Researcher: The target is a PIN domain-containing protein from Streptosporangiaceae.

Target sequence: MSVPDPVLGRGLVLDVSTVRLHLSGDVYTAAMIGAALEYERPLVIPALVLVQAYREAVPGPARMRLVGLVSVVTEPDLSDEVSRATARDIGTVCQLAGVEDLSIGHALWTALERRNQPDPLYDWAIVTEYPEVYRKVAPTVPTGWR

Starting minibinder sequence: LIREAVRFYLPIYEKIPPEDIEDPEDFREALQEVRELAKALSEEEQKEVEKKIEEIKKKLELL

Modelled complex:
């Protein structure tokens, strides 16, 4: 006696391009992060996206924007560890997508892993400036803030 | 759009653990950028932003 699930709200995986916009002070990105927090939508930053972001966040306001963002993301620690199996999957995703940027593979893997959980709570999406990169490999994974 | 951004920068900055602030001057500069954004808002909203910035700076003085 299962009933159809209600339409799920989006959980948001932030890829490296989105985090770069935040580091640069992009007003739209800041507003959308704030809206997601206000509506209690989870925000996740994969560990390899964080590695790249800390590498790029020069001292000054960009660094403080990154530190502030990390303080409010919902589950950054899901991405804090890259096991042997996760490393294999991330590498495989990068190979299939034809990208050298490991952070892109980690973002896609994160969204897929969460979408494949039993009884998912959210319609997990990847927030990115370059949705075509992800759509080529995983056309069923939504992209964008909405 | 600017109002929404200012409203969310300040709570984000307020939540930063003091030990994560590597250089307080960088943090003051980030707060100054929020103050510059807030100039597009009403005078009443600018006062609210100033009040919040001073509260956050008080947190810095505990480092």
């Amino acid at each position: 006696m299962s009933v159809p699930d209600p339409v799920l709200g989006r959980g948001l995986v932030l890829d490296v391009s989105t985090v770069r916009l935040h580091l640069s002070g992009d007003v739209y990105t800041a507003a959308m992060i704030g809206a997601a927090l206000e509506y209690e939508r989870p925000l996740v930053i994969p560990a390899l996206v964080l590695v790249q972001a800390y590498r790029e966040a020069v001292p000054g306001p960009a660094r403080m924007r990154l530190v502030g963002l990390v303080s409010v993301v919902t589950e950054p620690d899901l991405s804090d560890e890259v096991s042997r199996a996760t490393a294999r999957d991330i590498g495989t995703v990068c190979q299939l997508a034809g990208v050298e940027d490991l952070s892109i593979g980690h973002a896609l893997w994160t969204a897929l892993e969460r979408r494949n959980q039993p009884d998912p709570l959210y319609d997990w999406a990847i927030v990115t400036e370059y949705p075509e990169v992800y759509r080529k490999v995983a056309p069923t994974v939504p992209t964008g803030w909405r | 759009l600017i109002r929404e951004a200012v409203r969310f920068y300040l709570p984000i900055y307020e939540k930063i653990p003091p030990e994560d602030i590597e250089d307080p001057e960088d943090f003051r500069e980030a707060l100054q950028e929020v103050r510059e954004l807030a100039k597009a808002l009403s005078e009443e909203e600018q006062k609210e932003v100033e009040k919040k910035i001073e509260e956050i700076k008080k947190k810095l003085e505990l480092l």

All structures and binding effects here are computed predictions, not experimental measurements.

The binder's loop residue D20 only grazes the target's V67. Does D20V make a better or a worse binder?

Modeller: A worse one, by prediction. The variant has no reliable pose, so its contacts cannot explain why. The loop may prefer a charged, solvent-friendly side chain here.

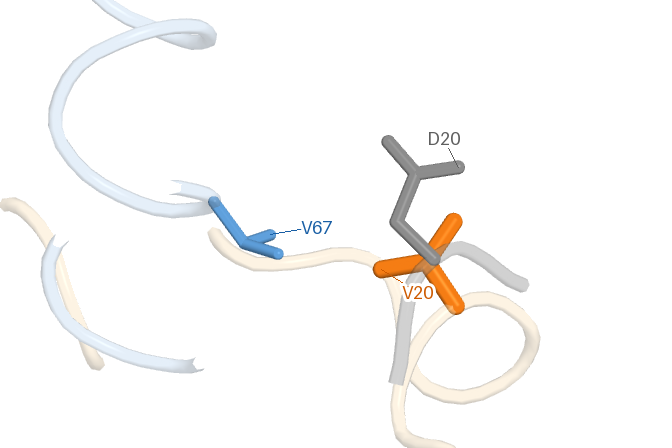
D20V near the target's V67, with the old side chain gray, the new one orange and target residues blue. In every panel, a dashed line is a polar contact in that particular model; the text follows the consensus of the predictions, so the two can differ.

Researcher: F8, in the binder's first helix, rests against the target's G34 and E38. Is F8A likely to strengthen binding?

Modeller: Yes, the predicted gain is large, and this becomes the parent sequence. A8 lightly brushes the target's A30, A31 and G34, while the binder's Y9 gains a hydrogen bond to the backbone of target G25. Removing the ring probably lets the helix settle against this flat patch.

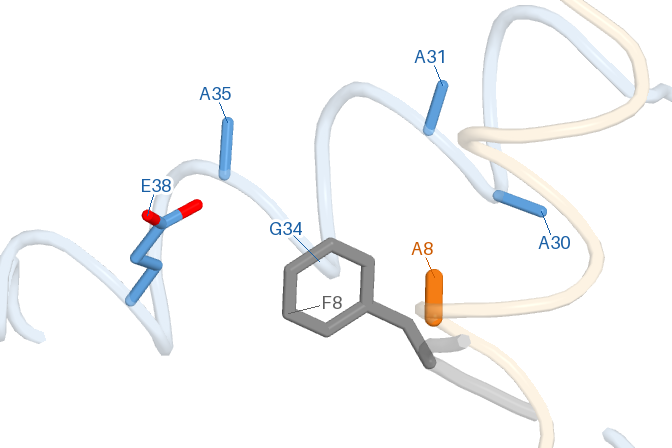
F8A with the target's A30, A31, G34, A35 and E38.

Researcher: The binder's loop residue P17 skims target S71. Its D26, in the second helix, lies against target G60 and M64 and hydrogen-bonds to the G60 backbone. How does P17H with D26Q stack up against the parent sequence?

Modeller: Far behind in predicted binding. H17 finds no lasting contact. Q26 keeps the hydrogen bond and touches target P59 and G60, but leaves M64. Losing that contact or proline's rigidity could matter, though the two substitutions cannot be separated.

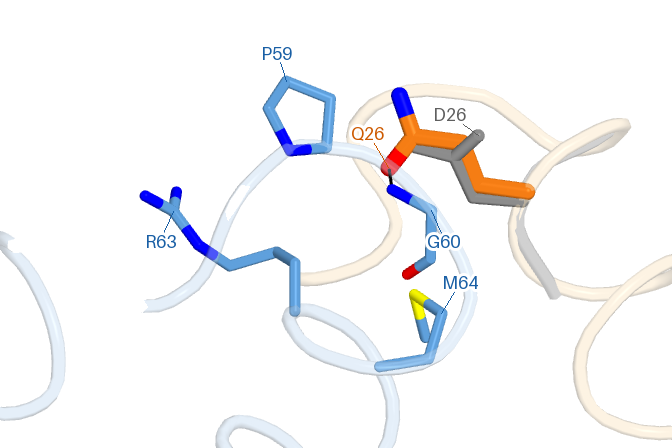
D26Q with the target's P59, G60, R63 and M64.

Researcher: E22, in the binder's loop, forms a salt bridge with target R63. Is E22Y better or worse?

Modeller: Much worse, in the model. Y22 makes no consistent contact with the target. The likely cost is the lost charge pairing, with nothing gained from the ring.

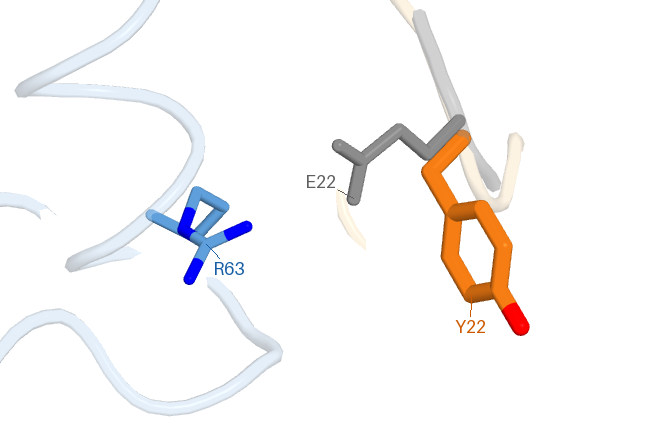
E22Y beside the target's R63.

Researcher: The binder's A8 just reaches target A30, A31 and G34. Is A8P likely to strengthen binding?

Modeller: No, it is predicted to weaken it greatly. P8 sits against target A30, but proline lacks the backbone hydrogen-bond donor that a helix needs and probably distorts this one.

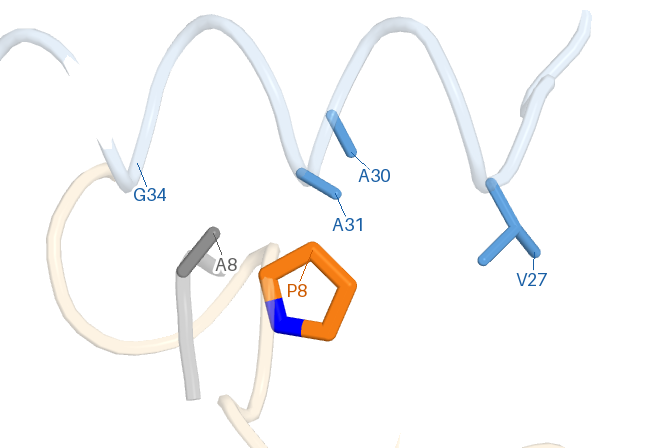
A8P with the target's V27, A30, A31 and G34.

Researcher: I16, just past the binder's first helix, lies against target V67 and G68. How does I16Y compare with the parent sequence?

Modeller: It falls far behind in computed binding, and its placement on the target is uncertain. Tyrosine may be too bulky or too polar for the spot that isoleucine fills.

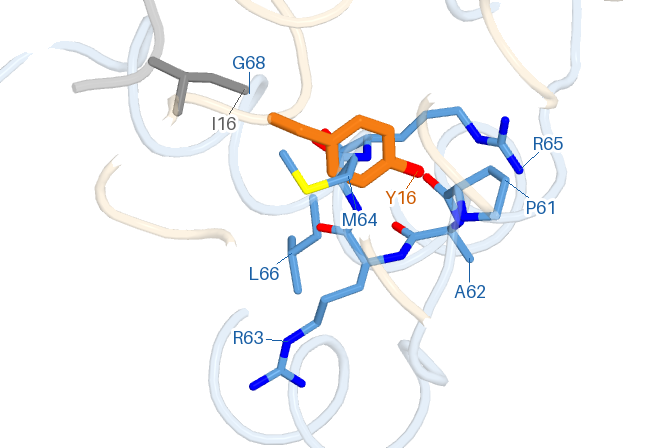
I16Y laid onto the parent sequence's pose, with the target's P61 through L66 and G68.

Researcher: I12, in the binder's first helix, contacts target I33, L37, G68 and V72. Does I12M give a better or a worse binder?

Modeller: A better one, by prediction, and it becomes the parent sequence. M12 gives up target L37 but keeps the rest and reaches H22 and L69. Its slender, flexible chain probably threads further into this largely hydrophobic pocket. The gain comes even though the binder's Y9 loses its hydrogen bond to target G25.

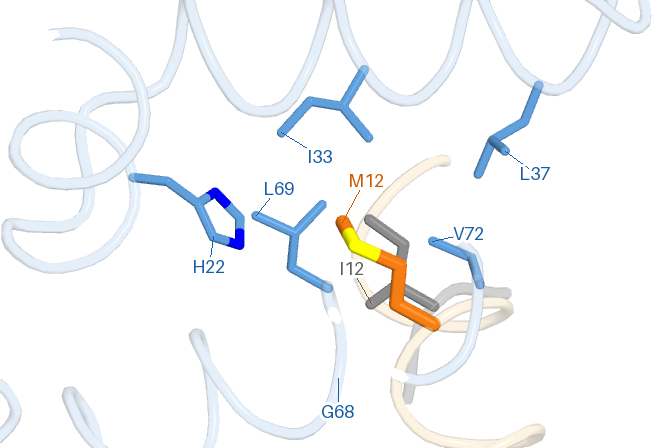
I12M among the target's H22, I33, L37, G68, L69 and V72.

Researcher: Next along that helix, Y13 leans on target M64 and R65. Is Y13F likely to strengthen binding?

Modeller: No, it is predicted to be neutral, so tyrosine stays. F13 touches the same residues, which suggests the hydroxyl is dispensable. Elsewhere in the binder, Y9 regains its hydrogen bond and I21 meets target M64, with no net benefit.

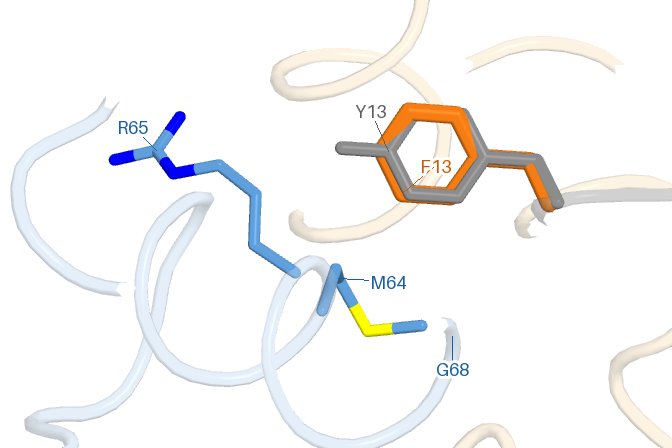
Y13F with the target's M64, R65 and G68.

Researcher: E33, in the binder's second helix, touches target P61 and forms a salt bridge with R65. Where does E33Q stand against the parent sequence?

Modeller: Roughly level in modelled binding, and it is not carried forward. Q33 still touches P61 and hydrogen-bonds to R65, while the binder's L1 picks up target A31. A neutral polar group of the same reach seems able to replace the charge.

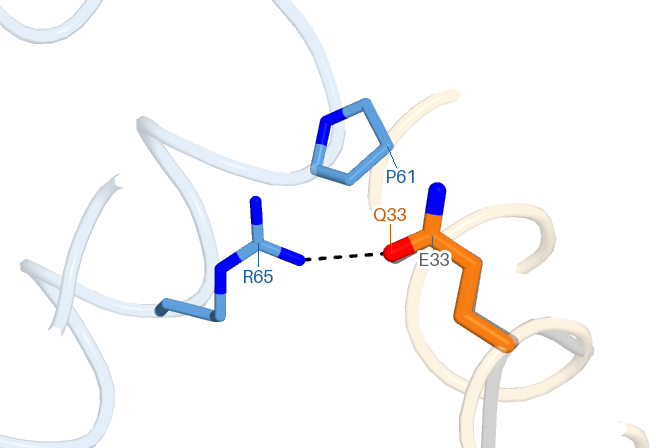
E33Q with the target's P61 and R65.

Researcher: The binder's M12 nestles among target H22, I33, G68, L69 and V72. Is M12Y better or worse?

Modeller: Far worse, by prediction. Y12 touches the same residues, but the binder's Y13 loses target R65 and its K15 loses V72, although L1 gains A31. The rigid ring may prop this stretch of helix away from the target.

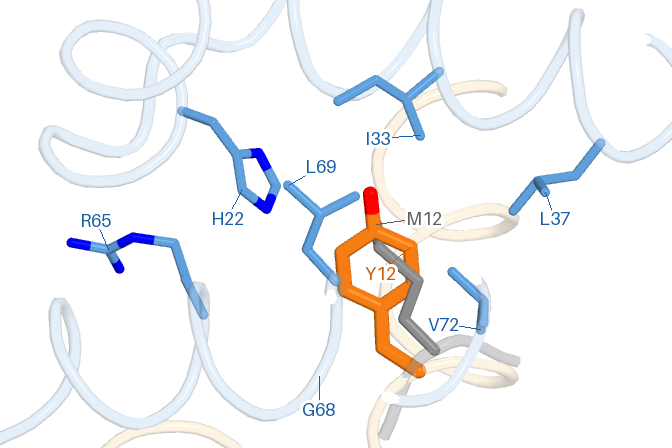
M12Y among the target's H22, I33, L37, R65, G68, L69 and V72.

Researcher: Is M12F, in that same pocket, likely to strengthen binding?

Modeller: No, a large loss is expected. F12 trades target L69 for L37, and the return of the binder's Y9 hydrogen bond does not compensate. Since both rings fare badly, the trouble is probably their shape more than tyrosine's hydroxyl.

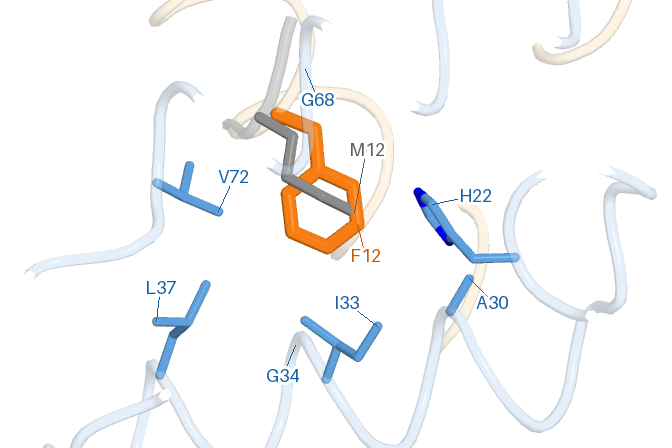
M12F among the target's H22, A30, I33, G34, L37, G68 and V72.

Researcher: L1, at the binder's tip, rests on target V27 and Y28. How does L1Y, together with M12L in the pocket, compare with the parent sequence?

Modeller: It is far behind in predicted binding. Y1 keeps the same partners and the Y9 hydrogen bond reappears, but L12 touches only target G68 and V72. Leucine may lack methionine's reach, though Y1 could share the blame.

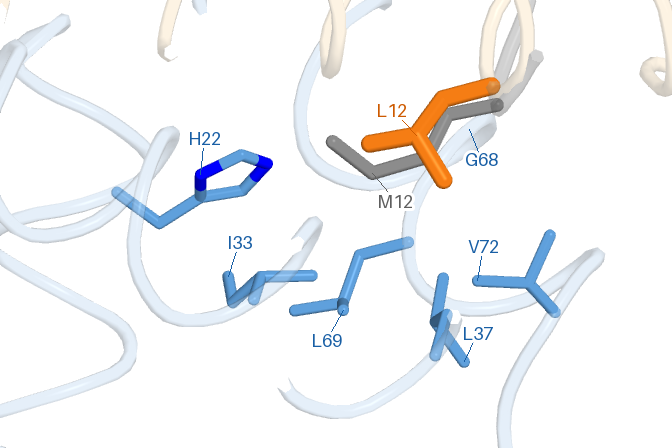
M12L among the target's H22, I33, L37, G68, L69 and V72.

Researcher: E4, in the binder's first helix, touches target A31, and its E33 engages target P61 and R65. Is E4F with E33D better or worse?

Modeller: Worse, in the model. F4 adds target A35, but the shorter D33 leaves P61 and hardly reaches R65. The first helix also seems to shift: the binder's L1 and A5 move toward target A31, while its Y13 and K15 lose R65 and V72. Either substitution could be responsible.

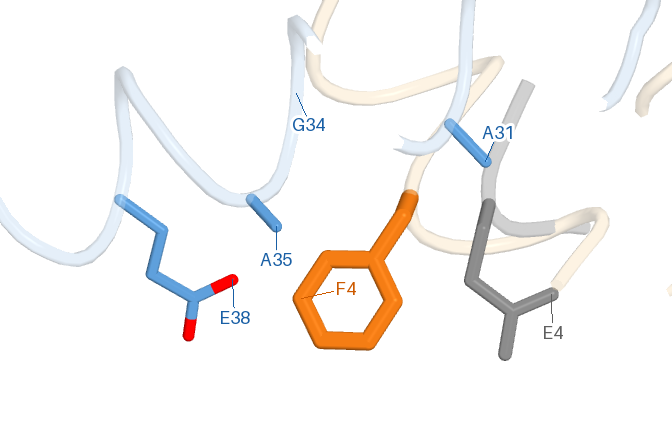
E4F with the target's A31, G34, A35 and E38.

Researcher: Back at the binder's I16, against target V67 and G68, is I16H likely to strengthen binding?

Modeller: No, it is predicted to weaken it sharply, and no dependable pose emerges. Taken with tyrosine, this suggests that rings with polar groups suit the site poorly.

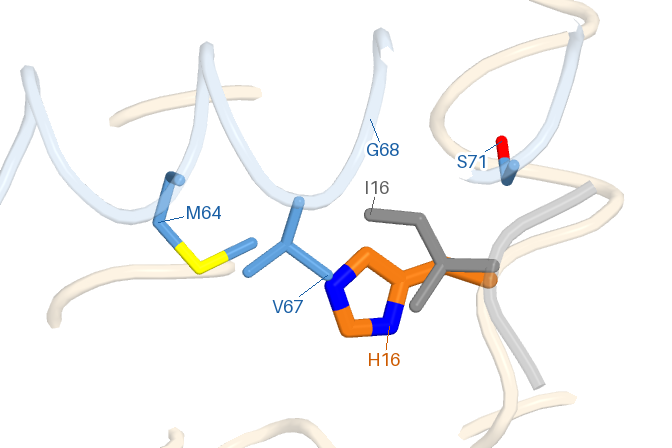
I16H with the target's M64, V67, G68 and S71.

Researcher: K52, in the binder's third helix, has no regular contact with the target. How does K52R stack up?

Modeller: Behind the parent sequence in computed binding. R52 keeps the positive charge and also stays clear of the target, so the contacts do not explain the drop.

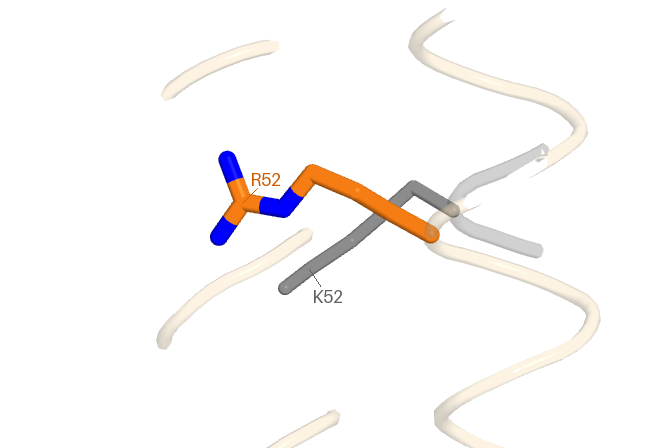
K52R, with no target residue close enough to be drawn.

Researcher: P11, in the binder's first helix, makes no steady target contact. Does P11Y give a better or a worse binder?

Modeller: A better one, by prediction, and it is the new parent sequence. Y11 lies against target L37 and V72. The binder's I2 also meets target V27, and Y9 again hydrogen-bonds to G25. The ring probably covers the pocket's hydrophobic rim, and removing proline may steady the helix.

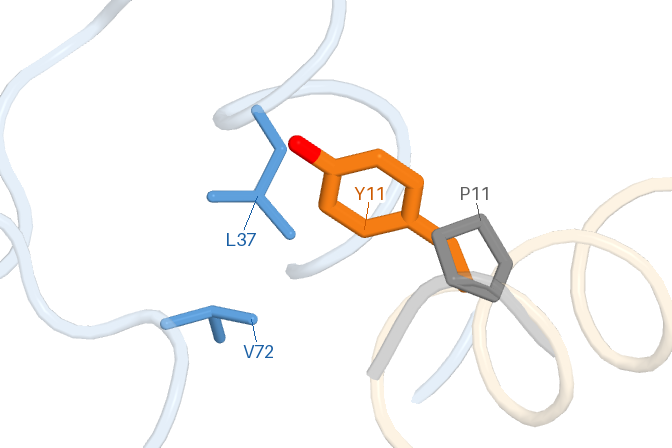
P11Y with the target's L37 and V72.

Researcher: The binder's L1 touches target V27 and Y28, and its D26 contacts target G60 and M64, with a hydrogen bond to the G60 backbone. Is L1M with D26W likely to strengthen binding?

Modeller: Yes, a gain is predicted, and both substitutions enter the parent sequence. M1 keeps only target Y28. W26 gives up the hydrogen bond but spreads across P59, G60, R63 and M64. That broad cover is a plausible cause, though neither substitution is tested alone.

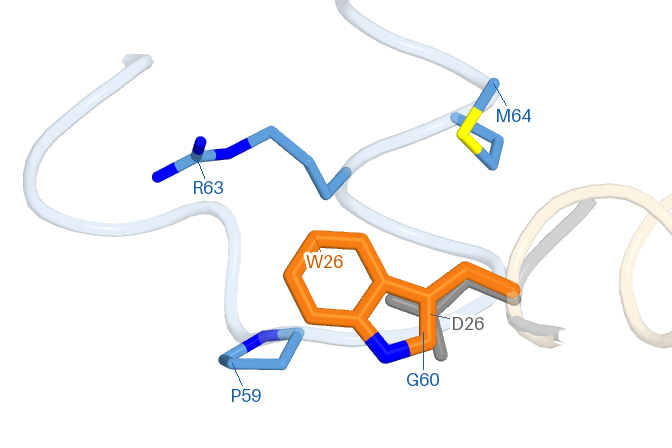
D26W with the target's P59, G60, R63 and M64.

Researcher: A5, in the binder's first helix, sits against target V27. How does A5L compare with the parent sequence?

Modeller: It trails in predicted binding. L5 adds target A30, but the binder's E4 loses A31, and its Y9 loses both H22 and the hydrogen bond to G25. The larger side chain probably acts as a wedge.

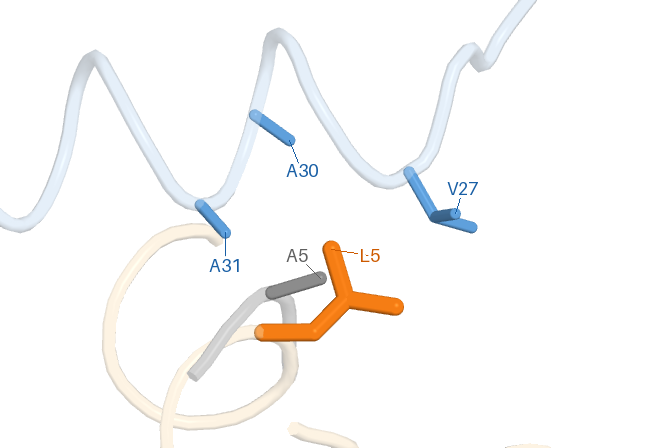
A5L with the target's V27, A30 and A31.

Researcher: Which design is best overall, and what does this target want from a binder?

Modeller: The best carries L1M, F8A, P11Y, I12M and D26W. It is predicted to bind far better than the starting design, and its modelled interface is confident.

Final sequence: MIREAVRAYLYMYEKIPPEDIEDPEWFREALQEVRELAKALSEEEQKEVEKKIEEIKKKLELL

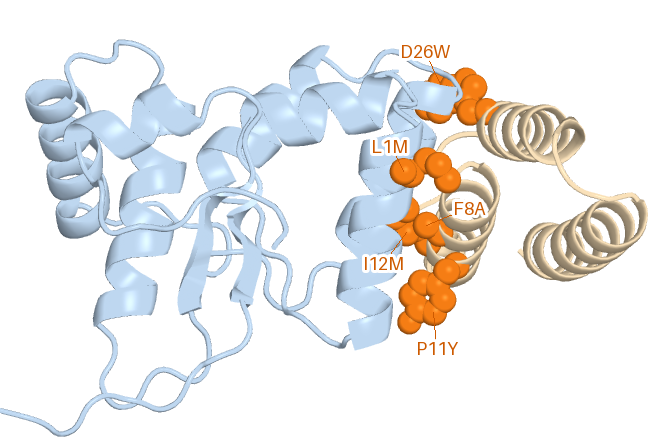
The final complex, with the target pale blue, the binder pale orange and the side chains that differ from the start as orange spheres.

Modeller: The predictions favor a close-fitting first helix, with alanine at binder positions 5 and 8 facing the target's V27 to G34 stretch. They favor flexible methionine at 12 in the pocket around target I33, L69 and V72, and tyrosine at 11 on its rim. The binder's Y9, never varied, contacts target H22, G25, A30 and R65, while either tyrosine or phenylalanine serves at 13.

Beyond that helix, they favor isoleucine at binder position 16, glutamate at 22 for target R63, and glutamate or glutamine at 33 for target R65. Tryptophan at 26 looks useful over target P59 to M64, though it is seen only alongside M1.

They argue against extra bulk at binder positions 5 and 8, proline at 8, rings at 12, polar rings at 16, and giving up the salt bridge at 22.